Biochemist: The starting design is an 88-residue minibinder against an Erwiniaceae protein containing an RNA polymerase sigma factor 70 region 4 type 2 domain.

Target: MAAVDLNHFSYLNKFFPELTEIQSTHVCMLVFSSLSAEEIAEYRNVTVDTVKDSLVAAQKRLKASNMKLLRGIVVLRVMMSISCFMYGSSLA

Starting binder: SELEEIQRLLRRAFALLRRGESGRAEAAEVVEEIFDRIERLTGGDDRELRFNRRKFREKRDNLESVKNFAQWLLVNFVKLLEEAAARQ

A model of the two together, with the target as the first chain:
Amino acid sequence: MAAVDLNHFSYLNKFFPELTEIQSTHVCMLVFSSLSAEEIAEYRNVTVDTVKDSLVAAQKRLKASNMKLLRGIVVLRVMMSISCFMYGSSLA
Amino acid sequence: SELEEIQRLLRRAFALLRRGESGRAEAAEVVEEIFDRIERLTGGDDRELRFNRRKFREKRDNLESVKNFAQWLLVNFVKLLEEAAARQ
């Protein structure tokens, strides 16, 4: 069906073994792009309910009791790896 | 190199954003420059990049939005470096 082009967020799936590829895409878009579920649905050409169900499922799989904790878990996993890369490489 | 310059700009954007609202406008200009550079590296036909740049321009008057889009760009920068390493 609508196998949406998996792009900038697909490589982040390795940080979220608990999540499906779609779930990790949706949580990363939510956290890192300042996008609402409606805007994510617009981009991905899916229903808003599809996005919301995916985010709820991701919340449960990551054992986040609320969306604030979900956001924190997502940020921590991604940004700590990125920060290590940014500062460890010392690109001149 | 272009990747080194993007990294420098990202560090500058986050330094400005640590100042809070007083750094927001200048950080937003840095974020726009990072969008420009990444679009050149990706050939200008990246649908997600265009969508996010449009949304950034709609929301750049909000400090938290500028922070989120800078984080989005950081994620894209790491992806570009990983792709470059995979090519040798």
């Amino acid at each position: 069906m609508a196998a949406v082009d998996l792009n900038h967020f697909s490589y982040l799936n390795k940080f979220f073994p608990e999540l499906t590829e779609i779930q990790s895409t949706h949580v990363c878009m939510l956290v890192f792009s300042s996008l609402s579920a409606e805007e994510i649905a617009e981009y991905r050409n899916v229903t808003v309910d599809t996005v919301k169900d995916s985010l709820v499922a991701a919340q449960k799989r990551l054992k986040a009791s609320n969306m604030k904790l979900l956001r924190g878990i997502v940020v921590l996993r991604v940004m700590m790896s990125i920060s290590c890369f940014m500062y460890g490489s010392s690109l001149a | 190199s272009e990747l080194e310059e993007i990294q420098r700009l990202l560090r500058r954007a986050f330094a400005l954003l640590r100042r809070g609202e007083s750094g927001r406008a200048e950080a937003a200009e840095v974020v726009e420059e990072i969008f420009d550079r990444i679009e050149r590296l990706t050939g200008g036909d990246d649908r997600e990049l265009r969508f996010n740049r449009r949304k950034f321009r709609e929301k750049r008057d909000n400090l938290e939005s500028v922070k989120n889009f800078a984080q989005w760009l950081l994620v894209n920068f790491v992806k570009l470096l990983e792709e470059a390493a995979a090519r040798q």

How does it sit?

Structural biologist: It has no reliable placement on the target. Every structure and outcome here is computed rather than measured, with each effect resting on how a prediction rates the interface.

Biochemist: Take binder edit Trp72→Tyr, in helix 4. Does it reduce affinity?

Structural biologist: The tryptophan has no dependable contacts. No, predicted affinity seems steady. The tyrosine version is equally unsettled, so the starting design stays.

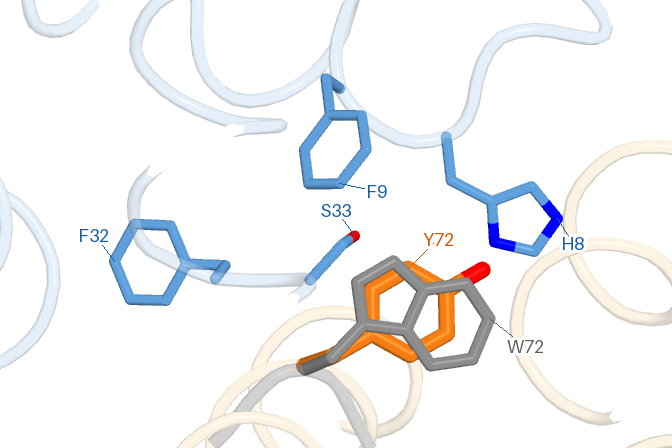
Trp72→Tyr near target His8, Phe9, Phe32 and Ser33, with the old side chain gray, the new one orange and target residues blue. Dashes in these pictures mark polar contacts in a single prediction; the text follows the consensus of the predictions, so the two can differ.

Biochemist: Up, down, or flat: binding after Leu74→Met, in the same helix?

Structural biologist: The leucine's partners are also uncertain. Flat, by prediction. A more flexible hydrophobic side chain still leaves the binder unplaced, and it isn't kept.

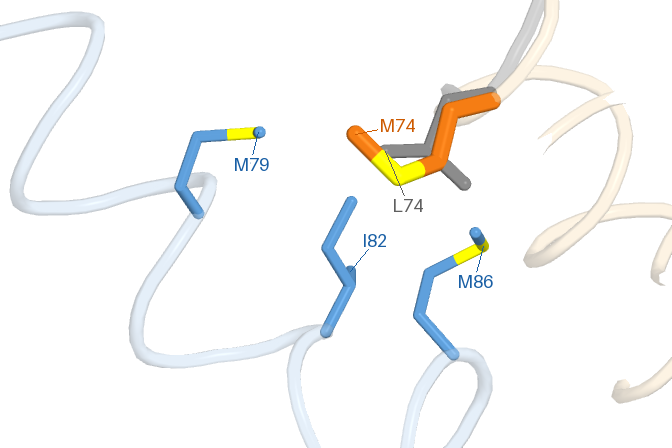
Leu74→Met near target Met79, Ile82 and Met86.

Biochemist: Is Asn76→Val, also in helix 4, something I'd regret ordering?

Structural biologist: The asparagine has no assignable contacts. No, predicted binding improves, making this the best design so far. The binder now settles, with its Val76 against target His8. A small nonpolar side chain may suit that ring better than an amide that prefers water.

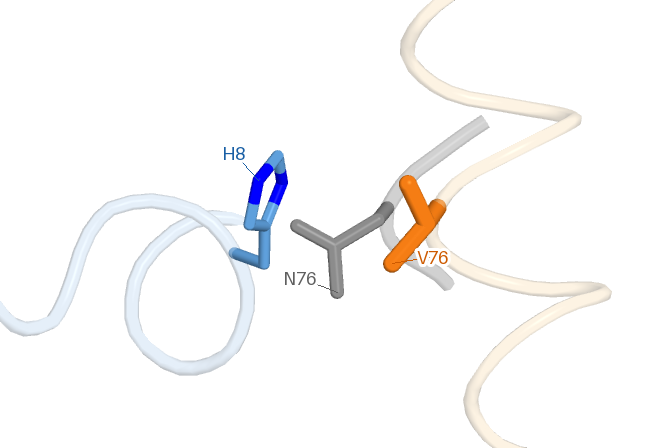
Asn76→Val beside target His8.

Biochemist: On that background, does the binder's Val78→Ala reduce affinity?

Structural biologist: This helix 4 valine rests against target Ile82, Phe85 and Met86. No, modelled affinity seems steady. Alanine reaches only Ile82 of those, so the contacts don't explain the tolerance. Valine stays.

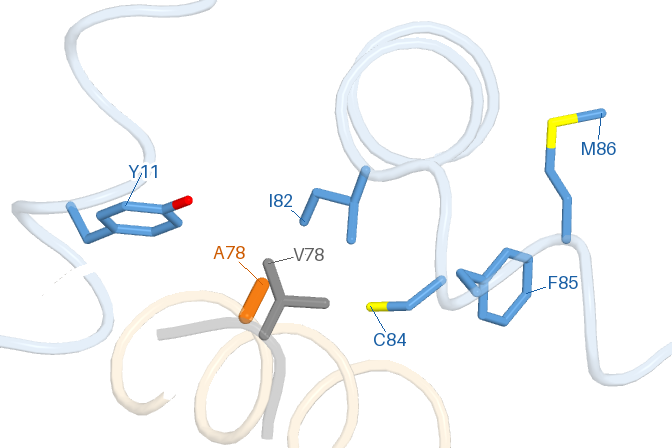
Val78→Ala near target Tyr11, Ile82, Phe85 and Met86.

Biochemist: Up, down, or flat after Phe69→His with Trp72→Tyr?

Structural biologist: In helix 4, the phenylalanine touches target Ser33, and the tryptophan meets target His8, Phe9 and Phe32. Predicted binding is flat. Both replacements keep those partners, and histidine adds a hydrogen bond to the Ser33 backbone, while binder Lys55 loses its packing against target Glu39. The changes may cancel, and neither edit is kept.

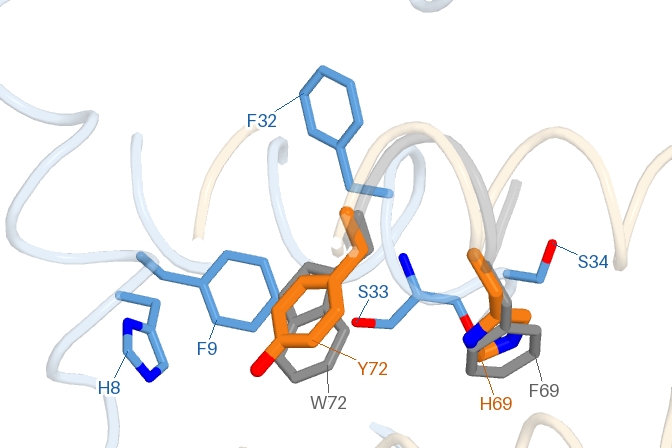
Phe69→His and Trp72→Tyr near target His8, Phe9, Phe32 and Ser33.

Biochemist: Would I regret ordering Lys55→Arg, in helix 3?

Structural biologist: The lysine lies against target Leu35 and forms a salt bridge with target Glu39. Probably; predicted binding gets worse. The binder loses its defined placement, so lysine stays. Arginine preserves the charge, which suggests that its broader tip fits poorly here.

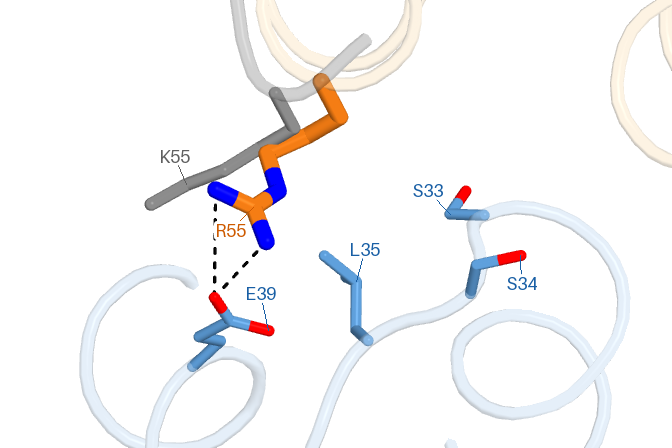
Lys55→Arg near target Ser34, Leu35 and Glu39.

Biochemist: Does Glu48→Tyr, in helix 3, reduce affinity?

Structural biologist: The glutamate touches target Leu6, His8 and Phe9, and hydrogen-bonds to the target backbone from Asn7 to Phe9. No, computed affinity seems steady. Tyrosine instead meets target Phe9, Met29 and Tyr43 and bonds to target Ser33, while binder Trp72 and Lys79 lose some packing. It looks like an even trade, and glutamate stays.

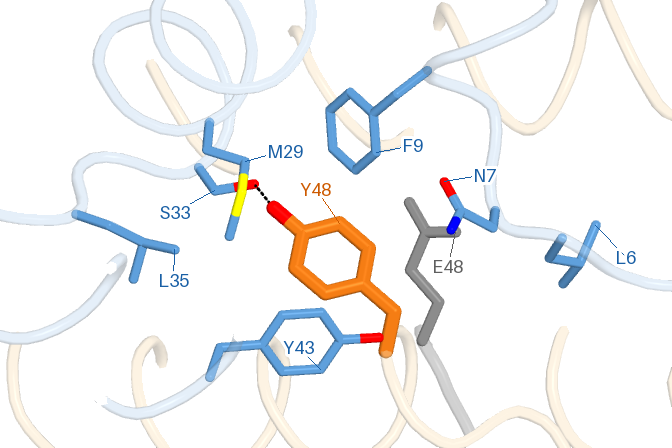
Glu48→Tyr near target Phe9, Met29, Ser33 and Tyr43.

Biochemist: Up, down, or flat after Thr42→Val, in helix 2?

Structural biologist: The threonine makes no consistent contact with the target. Up, in the prediction, so Val42 joins Val76 in the best design so far. Valine has no steady partner on the target either, so contacts don't explain the gain. An effect on the binder's own packing is possible.

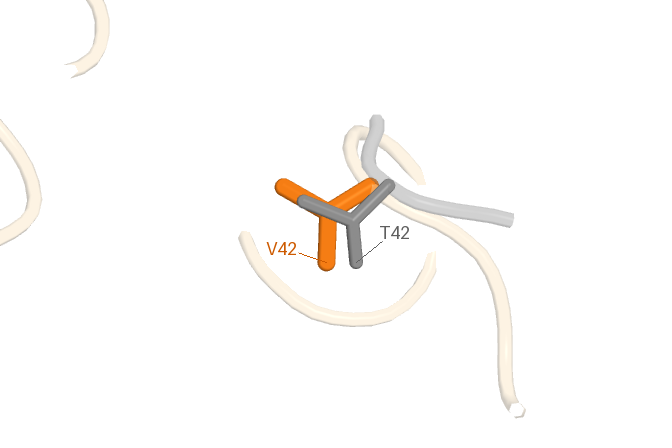
Thr42→Val, with no target residue close enough to draw.

Biochemist: With Val42 in place, would I regret Trp72→Tyr?

Structural biologist: The tryptophan still covers target His8, Phe9 and Phe32. Probably; expected binding gets worse. Tyrosine retains only Phe9 of these, and helix 3 loses some contacts, although binder Leu81 gains target Phe85. The smaller ring seems to cover the patch less well in this setting, so the edit is dropped.

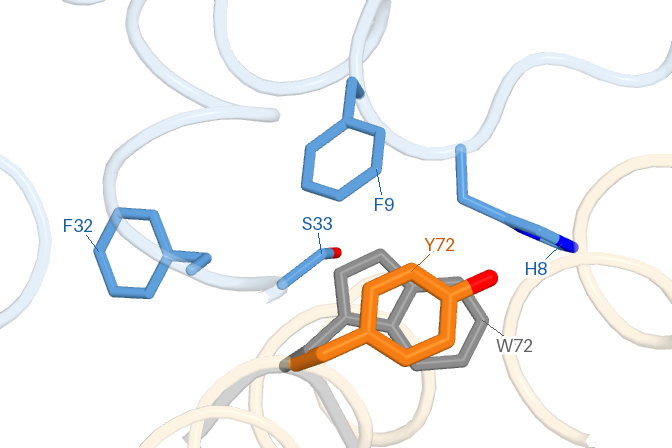
Trp72→Tyr near target His8, Phe9 and Phe32.

Biochemist: Does Asn68→Leu, in helix 4, reduce affinity?

Structural biologist: The asparagine hydrogen-bonds to target Ser34 and Arg71. Yes, predicted affinity falls sharply. The binder no longer docks reliably. Leucine's side chain is similar in size but cannot make those bonds, so the amide probably helps fix the binder's position. Asparagine stays.

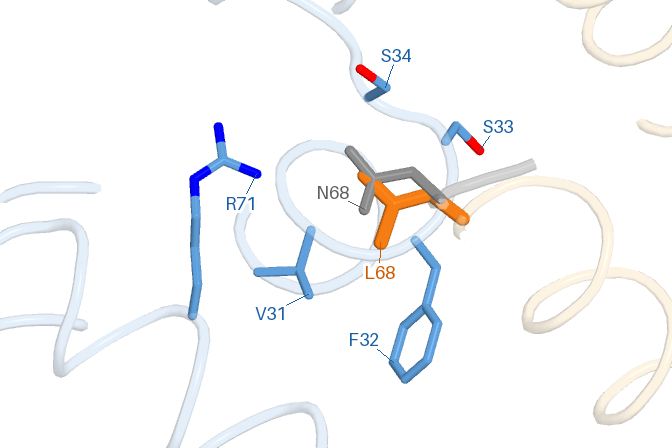
Asn68→Leu near target Phe32, Ser34 and Arg71.

Biochemist: Up, down, or flat after Glu48→Gln?

Structural biologist: The glutamate still bonds to the target backbone at Asn7, His8 and Phe9. Down, by prediction. Glutamine touches target His8, Phe9 and Tyr43 but loses those bonds, and new contacts nearby don't compensate. A carboxylate probably holds backbone NH groups better than a neutral amide does, whereas tyrosine may have offset that loss with its bulk. Glutamate stays.

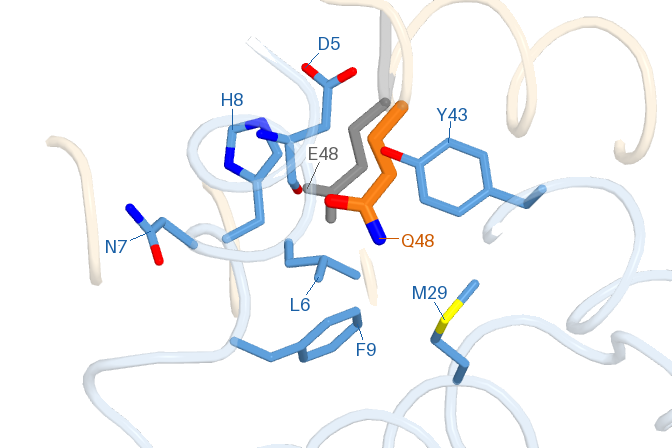
Glu48→Gln near target Asn7, His8, Phe9 and Tyr43.

Biochemist: Is Lys59→Arg, in helix 3, an order I'd regret?

Structural biologist: The lysine leans on target Ser34, bonds to its backbone and pairs with target Glu39. Probably; modelled binding gets worse, and the edit is set aside. Arginine keeps the hydrogen bond and salt bridge and adds a bond to the target Ser33 backbone. It loses the Ser34 packing, but the contacts offer no clear explanation.

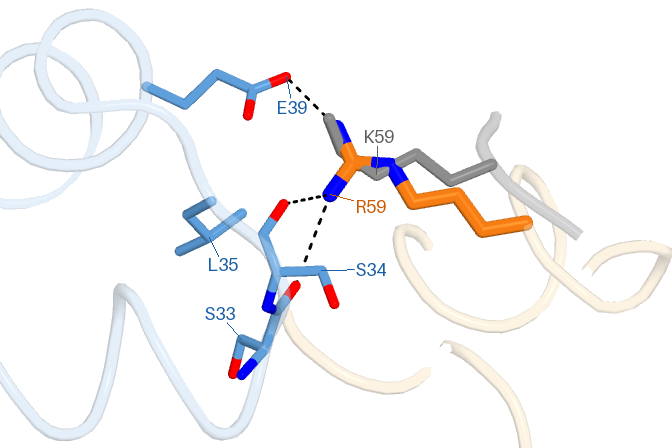
Lys59→Arg near target Ser33, Ser34 and Glu39.

Biochemist: Does Lys59→Arg together with Leu74→Tyr reduce affinity?

Structural biologist: The lysine holds target Ser34 and Glu39, and the leucine touches target Met79. Yes, predicted affinity decreases. Arginine keeps both partners, while tyrosine reaches target Met79 and Ile82. That doesn't account for the decline, and this round can't assign it to either edit. Neither is kept.

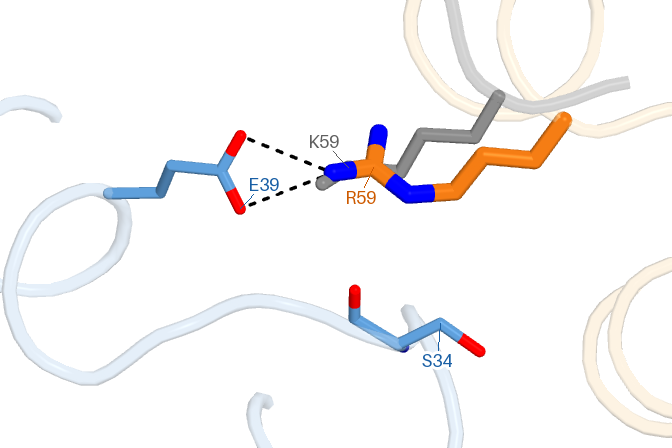
Lys59→Arg beside target Ser34 and Glu39.

Biochemist: Up, down, or flat after Val78→Phe with Lys79→Asp, in binder helix 4?

Structural biologist: The valine touches target Ile82 and Phe85. The lysine lies along target Tyr11 and bonds to target His8 and the Asn7 backbone. Predicted binding goes down. Phenylalanine adds Tyr11, but aspartate loses the Asn7 bond, and binder Glu48 loses part of its hold on the target backbone. A new negative charge may disturb that site, though the larger ring could also be responsible. Both edits are dropped.

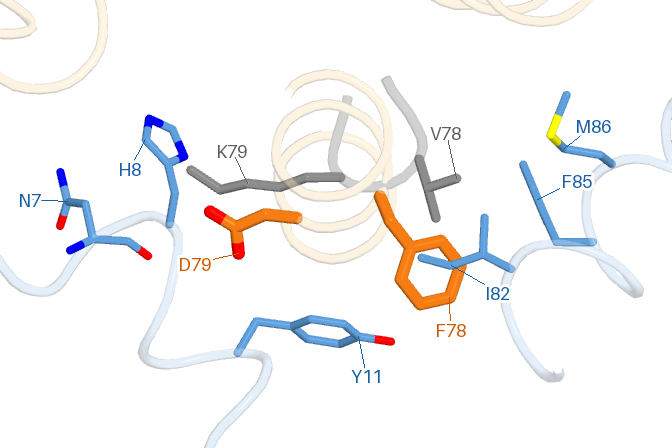
Val78→Phe and Lys79→Asp near target Asn7, His8, Tyr11, Ile82 and Phe85.

Biochemist: Would I regret ordering Lys59→Arg with Trp72→Tyr?

Structural biologist: As before, the lysine engages target Ser34 and Glu39, and the tryptophan covers target His8, Phe9 and Phe32. No, predicted binding improves greatly, and both edits enter the best design so far. Arginine keeps the backbone bond and salt bridge, while tyrosine covers the whole aromatic patch and hydrogen-bonds to His8. In helix 1, binder Glu4 gains target Leu91, and binder Gln7 bonds to the target backbone at Phe85 and Met86. Binder Glu48 and Asn52 lose contact with target Phe9.

Each edit alone does worse on this same background, so the gain belongs to the pair. Together they may let the binder settle with helix 1 better engaged.

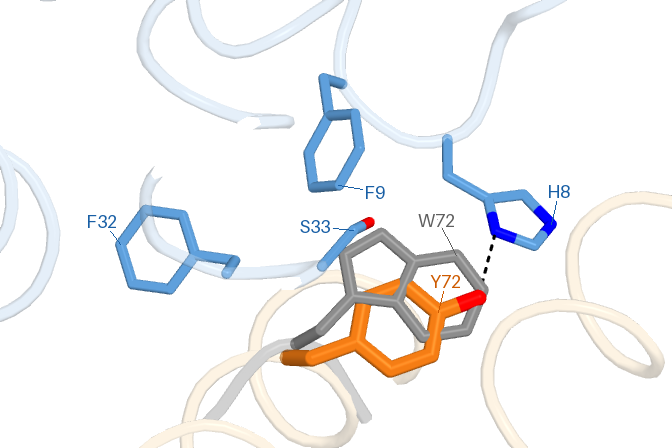
Trp72→Tyr near target His8, Phe9, Phe32 and Ser33.

Biochemist: From there, does Val75→Ile, in helix 4, reduce affinity?

Structural biologist: The valine sits among target Phe9, Tyr11, Leu12 and Ile82, with its backbone bonded to Tyr11. No, predicted affinity increases, and the edit is carried forward. Isoleucine keeps all of that and also reaches the target's Phe32 and Val78. Its extra carbon probably fills spare room in this hydrophobic pocket.

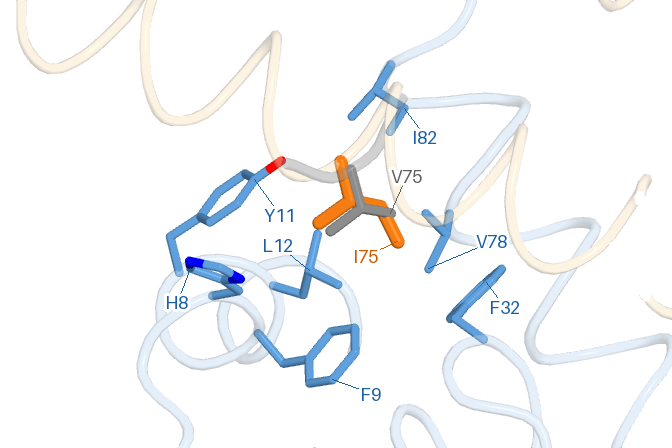
Val75→Ile among target Phe9, Tyr11, Leu12, Phe32, Val78 and Ile82.

Biochemist: Up, down, or flat after the binder's Val78→Ala on this background?

Structural biologist: The valine now touches target Tyr11, Ile82 and Phe85. Far down, by prediction. Alanine keeps only Ile82, and binder Gln7 and Leu10 lose target Met86. The same edit is neutral in the earlier round, so valine's bulk may matter more once helix 1 is engaged alongside it. Valine stays.

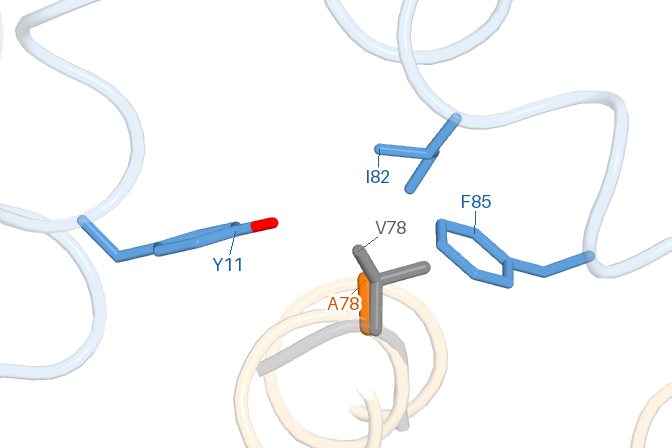
Val78→Ala near target Tyr11, Ile82 and Phe85.

Biochemist: Would I regret ordering Leu74→Tyr by itself?

Structural biologist: The leucine nestles against target Met79, Ile82 and Met86. Probably; predicted binding gets much worse. Tyrosine loses Met86, binder Glu4 loses target Leu91, and binder Gln7 gives up its bonds to the target backbone at Phe85 and Met86. The rigid ring may push helix 1 out of position, so leucine stays.

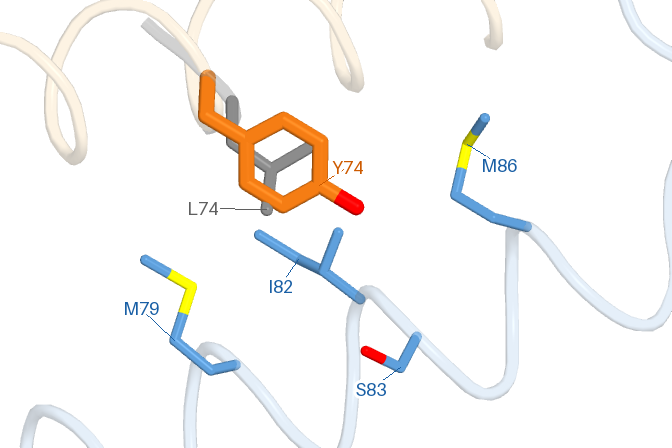
Leu74→Tyr near target Met79, Ile82, Ser83 and Met86.

Biochemist: Which design is best overall?

Structural biologist: The one carrying Thr42→Val, Lys59→Arg, Trp72→Tyr, Val75→Ile and Asn76→Val. Its predicted binding is far better than the starting design's, and its interface is modelled with confidence.

Final binder: SELEEIQRLLRRAFALLRRGESGRAEAAEVVEEIFDRIERLVGGDDRELRFNRRKFRERRDNLESVKNFAQYLLIVFVKLLEEAAARQ

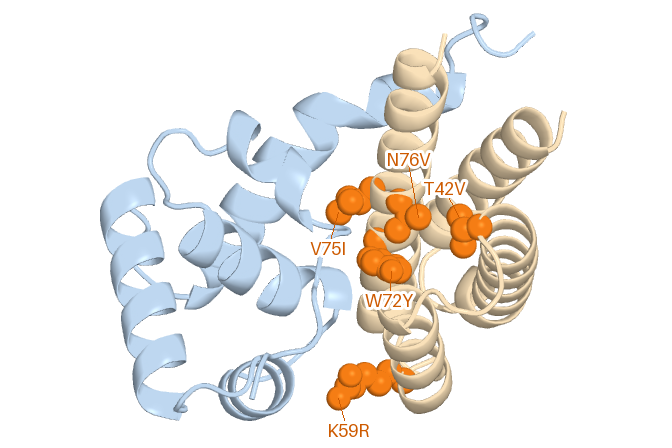
The whole final complex, with the target pale blue, the binder pale orange and side chains that differ from the start as orange spheres.

Biochemist: So what does this target want from a binder?

Structural biologist: The predictions favor a closely fitted hydrophobic face on helix 4. Binder Ile75 fills the pocket around target Phe9, Leu12 and Phe32, and binder Val76 rests on target His8. Binder Leu74 and Val78 supply medium-sized aliphatic side chains for target Met79, Ile82, Phe85 and Met86, and helix 1 extends the interface through binder Gln7, Leu10 and Phe14.

Around that core, they favor polar anchors: a carboxylate at binder position 48 for the target backbone at Asn7 and His8, an amide at binder 68 for target Ser34, and positive charges at binder 55 and 59 for target Glu39. Binder position 72 suits an aromatic ring against target His8, Phe9 and Phe32, preferably tyrosine when paired with binder Arg59.

The binder edits to avoid, on these predictions, are Asn68→Leu, Lys55→Arg, Glu48→Gln, the combination of Val78→Phe and Lys79→Asp and, in the finished interface, Leu74→Tyr or Val78→Ala. Lys59→Arg and Trp72→Tyr are favored only together.